Interviewer: The target is a PD(D/E)XK endonuclease domain-containing protein from Alphaproteobacteria.

Target sequence: MNRNAVISLGLARGFNAFLPVYDDGIDFILHSEAEGLLRKVQLKSRWTIDHKYTGRDIWIAFPIQAEWYLMPHDTMLELARRFGITDTGSWRDRGIYSKPRPSKELIAACAPWQFGPGRCCRGRDGTVRN

Starting minibinder: SFMEILSGLSSEEVARIASEAAENPEFYRFLQRMAQEAARRMQERAEQEGEEEEEDEEDRYYKMIARIFLIAWAQRQ

Folding the sequences together gives this model.
């Protein structure tokens, strides 16, 4: 497990260094051997969508209050459409939307992708991706 | 400063620290608490910044903490 995580992180950094000219959408790769998971991750300071991540199987890690979330960008884009965010000028003009304080409804929609110390407290919706 | 040192860690150093935290319950719990505080601080800073977002050394520090924790968390899954 630990060796594979180090190898995967090293490959992600080498892969990013090898590919930064072509693909600046990956900060690092997460690996869980027990879950058989590899995740291409972009880490953001806020709930953020960006057109350049569309269709790339990129996951966004972002904070809300004291909790961290790891969520597929394409799922965040579906939520953005549902909540009318894709009708905003920032999205229409720049293809980027970054919300300092998401609405209560949007936060609730992100709950299944919460990870970290609050997992057991958030299990009320029956889904935990952490 | 510690902020400058931590924000400059290589991917190999990050992986090493995360692996140590994944295997040491006291270190993992400490990292969890640091990640929670980082999330709170980033939220406060985002609200003060409003629509204009600018990353500085403090933001890079909080992101590094979150990155180390996320990698350690993933190893424990």
């Amino acid at each position: 497990m630990n060796r594979n995580a180090v190898i995967s992180l090293g490959l992600a950094r080498g892969f990013n260094a090898f590919l930064p000219v072509y693909d600046d959408g990956i900060d690092f790769i997460l690996h869980s051997e027990a879950e058989g998971l590899l995740r291409k991750v972009q880490l953001k300071s806020r709930w953020t969508i960006d057109h350049k991540y569309t269709g790339r199987d990129i996951w966004i890690a972002f904070p809300i209050q004291a909790e961290w979330y790891l969520m597929p960008h394409d799922t965040m884009l579906e939520l953005a459409r549902r909540f009318g965010i894709t009708d905003t000028g920032s999205w229409r003009d720049r293809g980027i939307y970054s919300k300092p304080r998401p609405s209560k409804e949007l936060i609730a929609a992100c709950a299944p992708w919460q990870f970290g110390p609050g997992r057991c407290c958030r299990g009320r919706d029956g889904t935990v991706r952490n | 400063s510690f902020m400058e040192i931590l924000s400059g860690l290589s991917s190999e150093e990050v992986a090493r620290i995360a692996s140590e935290a994944a295997e040491n319950p006291e270190f993992y719990r400490f990292l969890q608490r640091m990640a929670q505080e980082a999330a709170r601080r980033m939220q406060e800073r985002a609200e003060q910044e409003g629509e204009e977002e600018e990353e500085d050394e403090e933001d890079r520090y909080y992101k590094m903490i979150a990155r180390i924790f996320l990698i350690a968390w993933a190893q424990r899954q």

Designer: All structures and effects on binding here are computed predictions, not measurements.

Interviewer: The first round is V14F/A35I/K63V. In the binder, V14 has no steady contact, A35's backbone hydrogen-bonds to target W68, and K63 lies against target L43 and K44. True or false: the variant should outperform its parent, the starting design.

Designer: False, it is predicted to do far worse, with no reliable placement on the target. Valine may lack lysine's reach, but any of the replacements could be responsible.

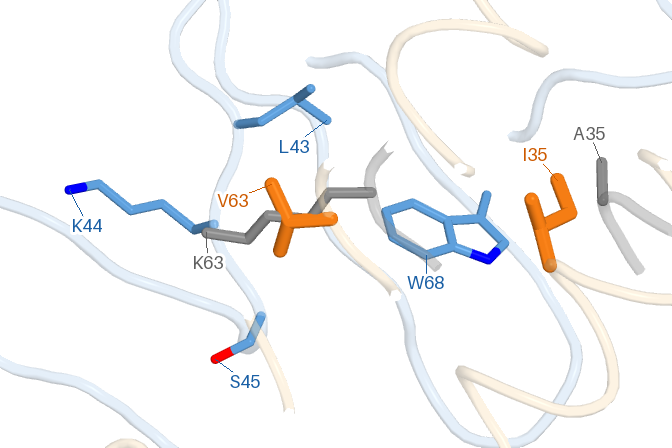
K63V and A35I by target L43, K44 and W68, with old side chains gray, new ones orange and target residues blue. Dashes in these pictures mark polar contacts in a single prediction; the description keeps to bonds found in a majority of the models.

Interviewer: Next is V14N/E53Q/A66I. Loop residue E53 hydrogen-bonds to target S45 and S98 and salt-bridges target R46; A66, in helix 4, touches target W68. A colleague expects weaker binding. Do you?

Designer: Yes, much weaker in the prediction, with no dependable pose. Glutamine cannot form that salt bridge, and isoleucine may crowd the tryptophan.

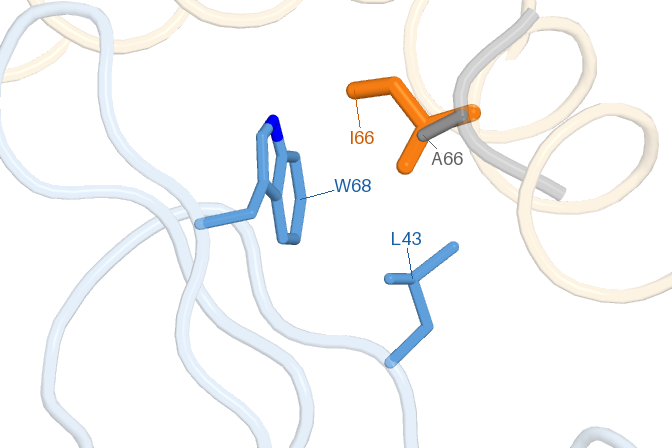
A66I beside target L43 and W68.

Interviewer: Rate A22G/A35M: helps, hurts or neutral? A22 has no steady contact; A35, in helix 3, bonds to target W68.

Designer: It hurts predicted binding. M35 keeps the bond and packs against W68, but the binder shifts and its R40 loses a backbone bond to target Q65. Methionine may be too bulky, or glycine may loosen helix 2.

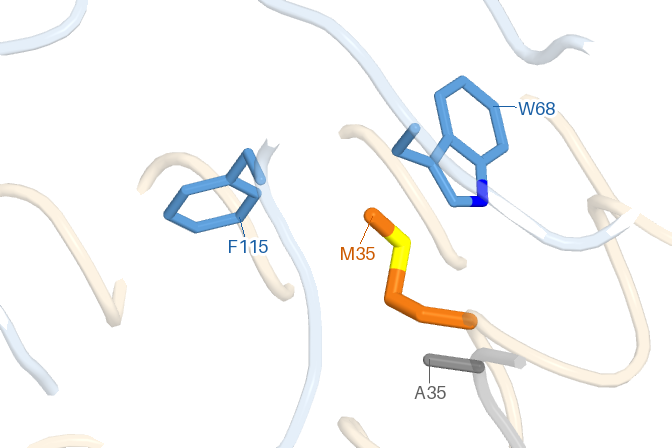
A35M near target W68 and F115.

Interviewer: Is M42E/E49G a predicted improvement? M42, in helix 3, rests on target S45, P63 and W68, and loop residue E49 salt-bridges target R46.

Designer: No, a large step backward, without a convincing pose. Burying a charge against proline and tryptophan is probably costly, and the salt bridge goes too.

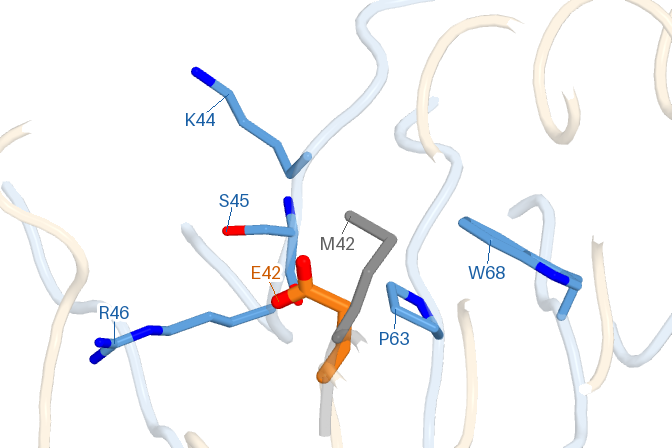
M42E, laid onto the parent's pose, by target S45, P63 and W68.

Interviewer: True or false: M42D/Q77A should beat the parent. It replaces that methionine and the terminal Q77, which grazes target S32 and E35.

Designer: False, it is predicted to fall far behind and finds no reliable pose. With both acids faring badly, I infer that position 42 prefers a nonpolar side chain.

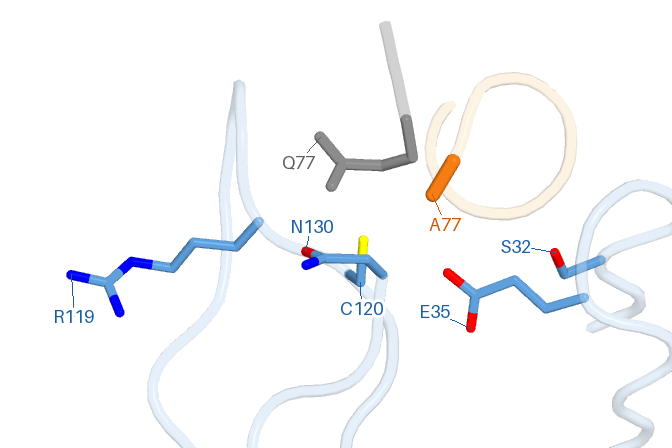
Q77A near target S32 and E35.

Interviewer: In E47K/A66T/F69M, the old E47 salt-bridges target R101, A66 touches target W68, and F69 covers target F115, G116 and P117. Is my colleague right to expect poorer binding?

Designer: Yes, as modelled. The binder shifts, and K47 only grazes R101. T66 adds target L43, but M69 keeps only F115. Charge reversal and the missing ring probably outweigh the gains, which include a salt bridge from binder E49 to target K99.

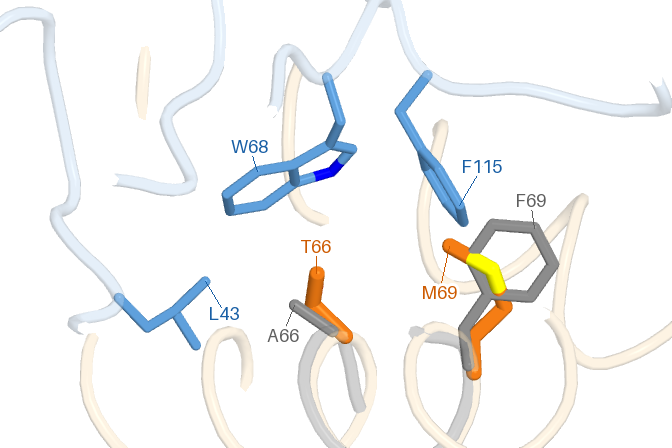
F69M and A66T by target L43, W68 and F115, with the old binder laid onto the new pose.

Interviewer: How would you rate Q32K/Q77N? Q32 lies against target P117, and Q77 brushes target S32 and E35.

Designer: It is predicted to hurt. K32 keeps P117 and N77 brushes target A34, while the pose moves and binder F69 leaves target G116. These small differences offer no clear explanation.

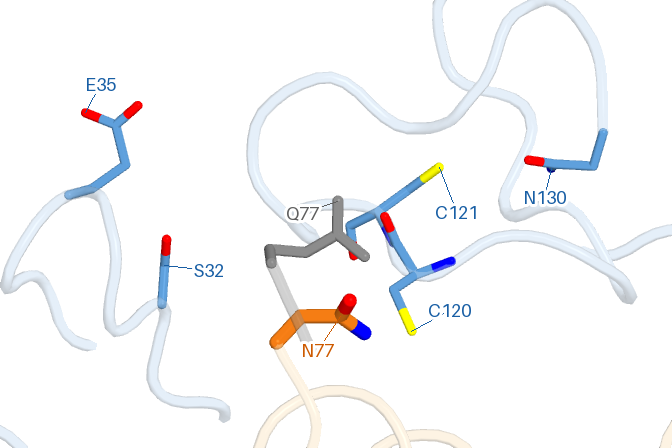
Q77N near target S32 and E35.

Interviewer: Would A39N/E49M/E51A improve on the parent? A39, in helix 3, sits against target A66 and W68. E49 pairs with target R46, which E51 barely reaches.

Designer: No, the prediction is far worse, with no settled pose. Asparagine may not fit alanine's snug site, and the loop loses negative charge near the arginine.

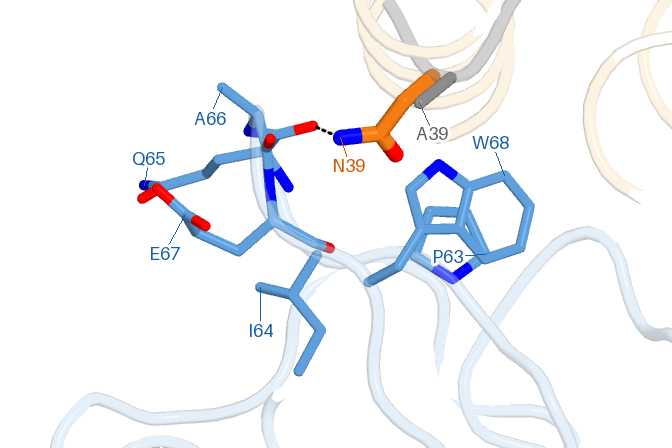
A39N among target P63, A66 and W68.

Interviewer: True or false: A15L/L70M should outperform the parent. A15 has no steady contact, while binder L70, in helix 4, meets target F28, L30, L70 and F115.

Designer: True, it is predicted to bind better and becomes the parent. M70 keeps F28 and F115 and trades the leucines for target A61 and W68, while L15 grazes target A17 and L19. Flexible methionine may fit this hydrophobic patch better, though either replacement could contribute.

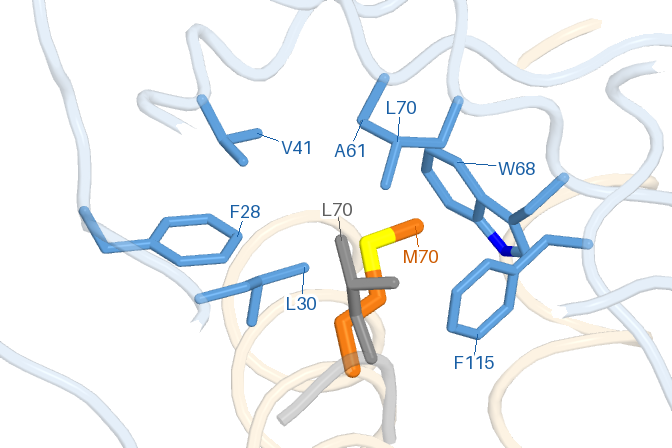
L70M among target F28, A61, W68 and F115.

Interviewer: Take A39R/E53V/R67Y. A39 touches target P63, A66 and W68, E53 meets target S45 and R46, and R67 lies on target F28. My colleague expects weaker binding. Agreed?

Designer: Yes, far weaker by prediction, and no pose is trustworthy. Like asparagine, arginine may overfill position 39, and valine cannot make E53's side-chain hydrogen bond.

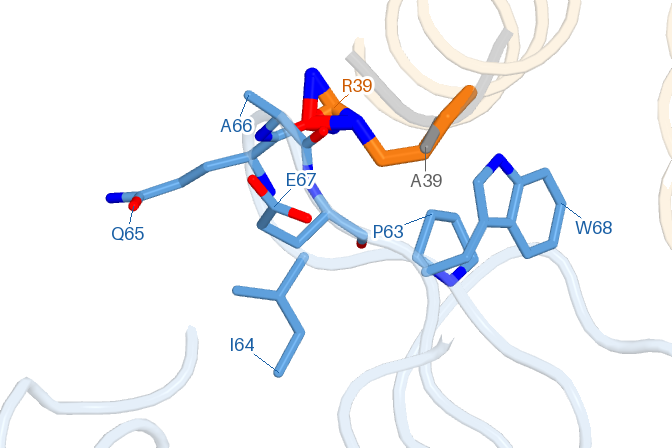
A39R among target P63, A66 and W68.

Interviewer: Does G50D/K63I help or hurt? G50's backbone bonds to target R46, and K63 runs along target L43 and K44.

Designer: It hurts predicted binding badly, leaving no credible placement. Isoleucine, like valine, may be a poor substitute for lysine's long chain, though aspartate could also disturb the loop.

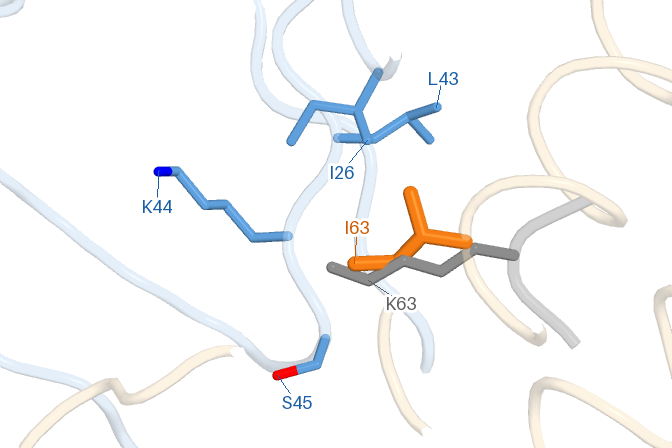
K63I beside target L43 and K44.

Interviewer: Is S11D/F69W/W73A an advance? S11 touches target L19, F69 touches target F115, and W73 spans target L37, F115, C120 and C121.

Designer: Yes, a predicted improvement, and the new parent. D11 loses its contact and A73 keeps only F115, but W69 covers target W68, F115 and G116. The large ring may be more useful at 69, with alanine making room a helical turn away.

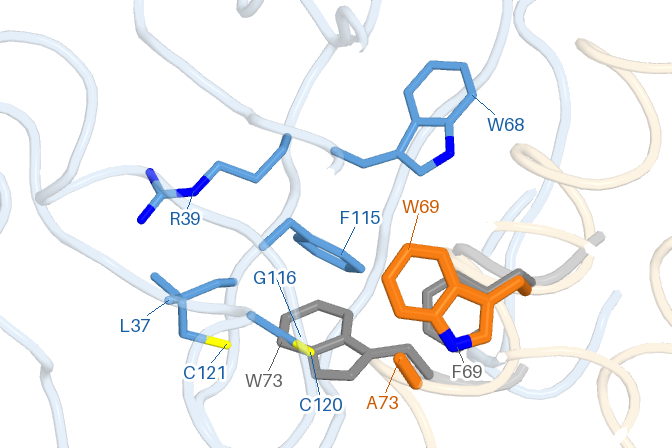
W73A and F69W around target W68, F115 and G116.

Interviewer: True or false: K63E/A74G should do better. K63 contacts target L43, K44 and S45, and A74 rests on target L30.

Designer: False, it is predicted to do far worse. E63 keeps only L43, and G74 leaves L30. The shorter acid probably covers less surface, and glycine may weaken helix 4.

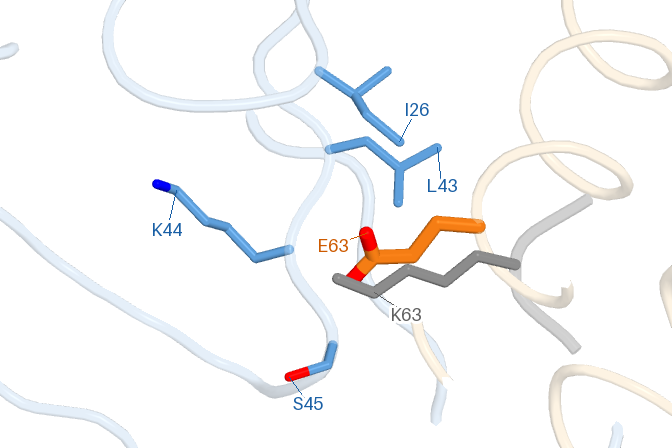
K63E by target L43, K44 and S45.

Interviewer: In Y28W/A46L/R67V, the old Y28 grazes target P117, A46 touches target R46 and P100, and R67 lies on target F28. Should we expect poorer binding?

Designer: Yes, in the model. W28 packs against P117 and V67 keeps F28, but the pose shifts, L46 moves to target R101, and binder E47 loses its salt bridge there. Leucine may be too large for alanine's place.

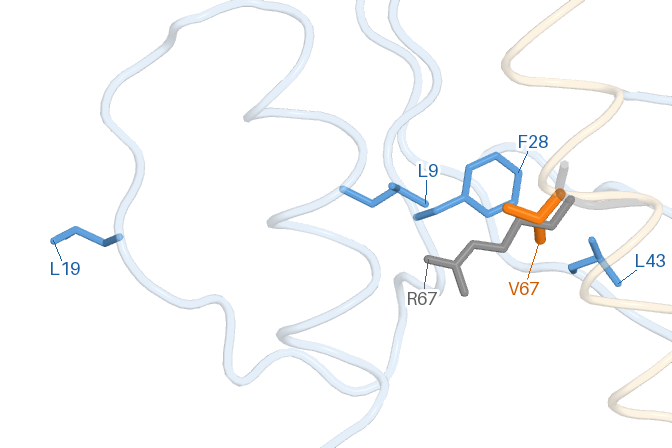
R67V near target F28 and L43.

Interviewer: Rate A35G/Q43R. A35 bonds to target W68, and Q43, in helix 3, hydrogen-bonds to target Q65's backbone.

Designer: It is predicted to hurt greatly. G35 keeps its bond, but R43 bonds to target P100's backbone instead, and binder M42 leaves target P63. The Q65 bond may matter, or glycine may destabilize the helix.

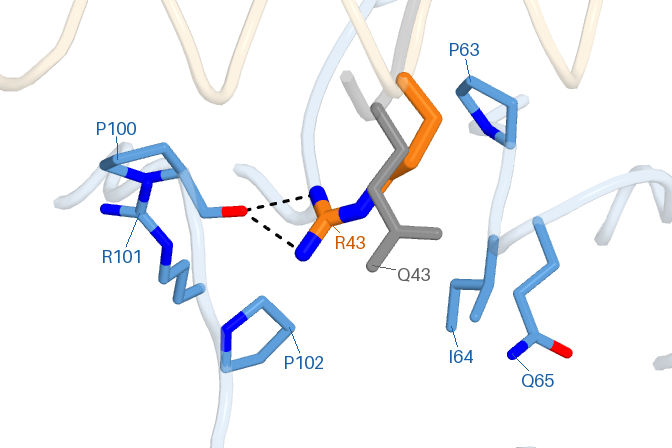
Q43R near target P63, Q65 and P100.

Interviewer: Would F30L/Q43T/G50P improve things? F30 has no steady contact, Q43 bonds to target Q65, and G50 now only brushes target R46 and P100.

Designer: Yes, predicted binding improves, so this becomes the parent. Binder L30 stays out of contact, T43 keeps the Q65 bond, and the backbones of binder P50 and E49 bond to R46. Proline may stiffen the loop usefully, though its effect is not isolated.

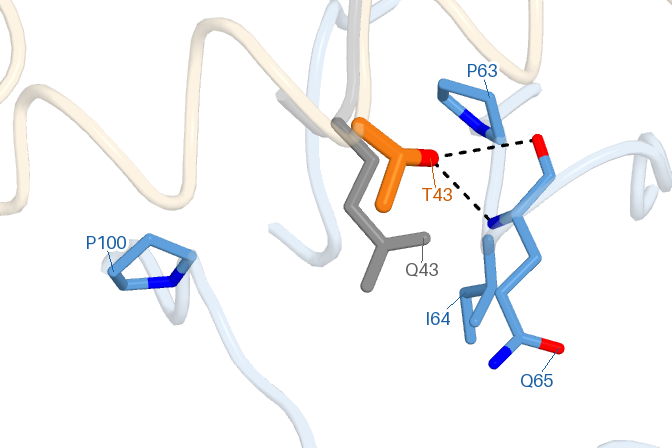
Q43T by target P63, I64 and Q65.

Interviewer: True or false: Q32Y/A46I/M70I should beat the parent. Q32 touches target P117, A46 target R46 and P100, and M70 target A61, L70 and F115.

Designer: False, the prediction is far worse. Y32 keeps P117, but the binder shifts: I70 swaps A61 and L70 for target F28, and I46 moves to target R101. That echoes leucine, again suggesting little room at 46.

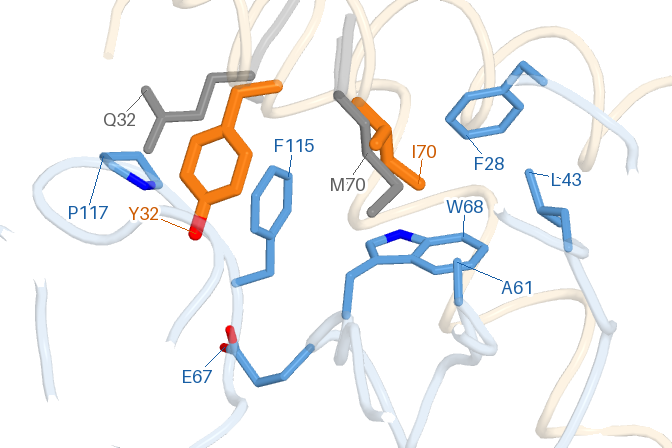
M70I and Q32Y by target F28, A61, F115 and P117.

Interviewer: In Q36P/E49N/R67K, the old Q36 grazes target Q65 and A66, E49's backbone bonds to target R46, and R67 lies on target F28. My colleague expects weaker binding. Do you?

Designer: No, predicted binding is comparable, and the parent stays. P36 packs against target A66, N49 keeps the backbone bond, and K67 keeps F28. Small gains may offset binder K63 leaving target K44 and S45.

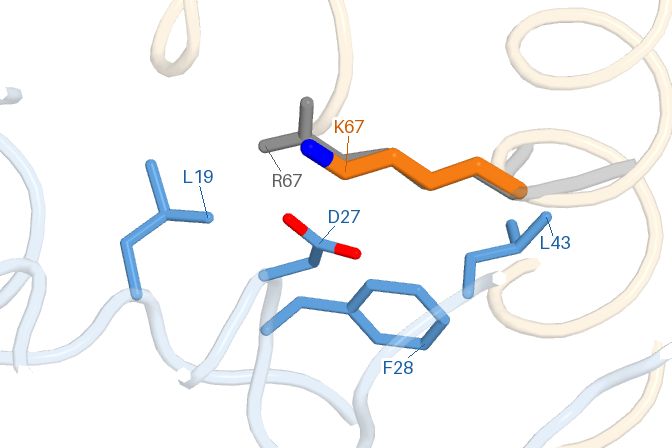
R67K near target F28 and L43.

Interviewer: Which design is best overall?

Designer: The one combining A15L/L70M, S11D/F69W/W73A and F30L/Q43T/G50P. It is predicted to bind far better than the start, with a confidently modelled interface.

Final sequence: SFMEILSGLSDEEVLRIASEAAENPEFYRLLQRMAQEAARRMTERAEQEPEEEEEDEEDRYYKMIARIWMIAAAQRQ

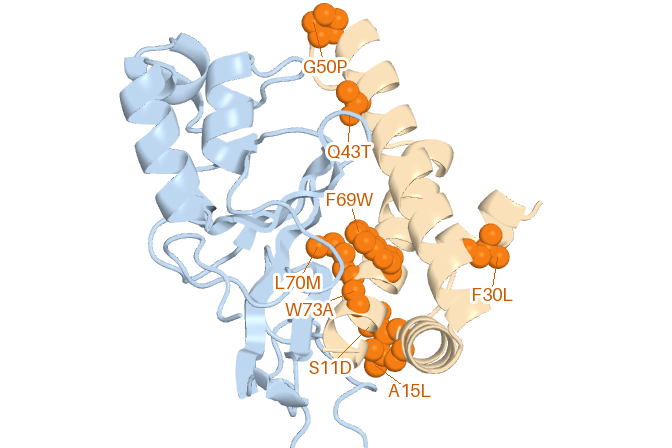
The final complex, with the target pale blue, the binder pale orange and side chains differing from the start as orange spheres.

Interviewer: What does this target want from a binder?

Designer: Since replacements came in groups, single-position preferences are inferences. The predictions favor hydrophobic packing around target W68 and F115, supplied by binder M42, an aromatic W69 and a flexible M70, with small alanines at 35, 39, 46, 66, 73 and 74.

Around that core, they favor binder K63 reaching along target L43 to S45, a compact hydrogen-bond donor such as threonine at 43 for target Q65, glutamate at 47 near target R101, and a proline-containing loop whose backbone meets target R46.

They disfavor acids at binder position 42, larger side chains at 35, 39, 46 and 66, shorter ones at 63, and new glycines in the helices.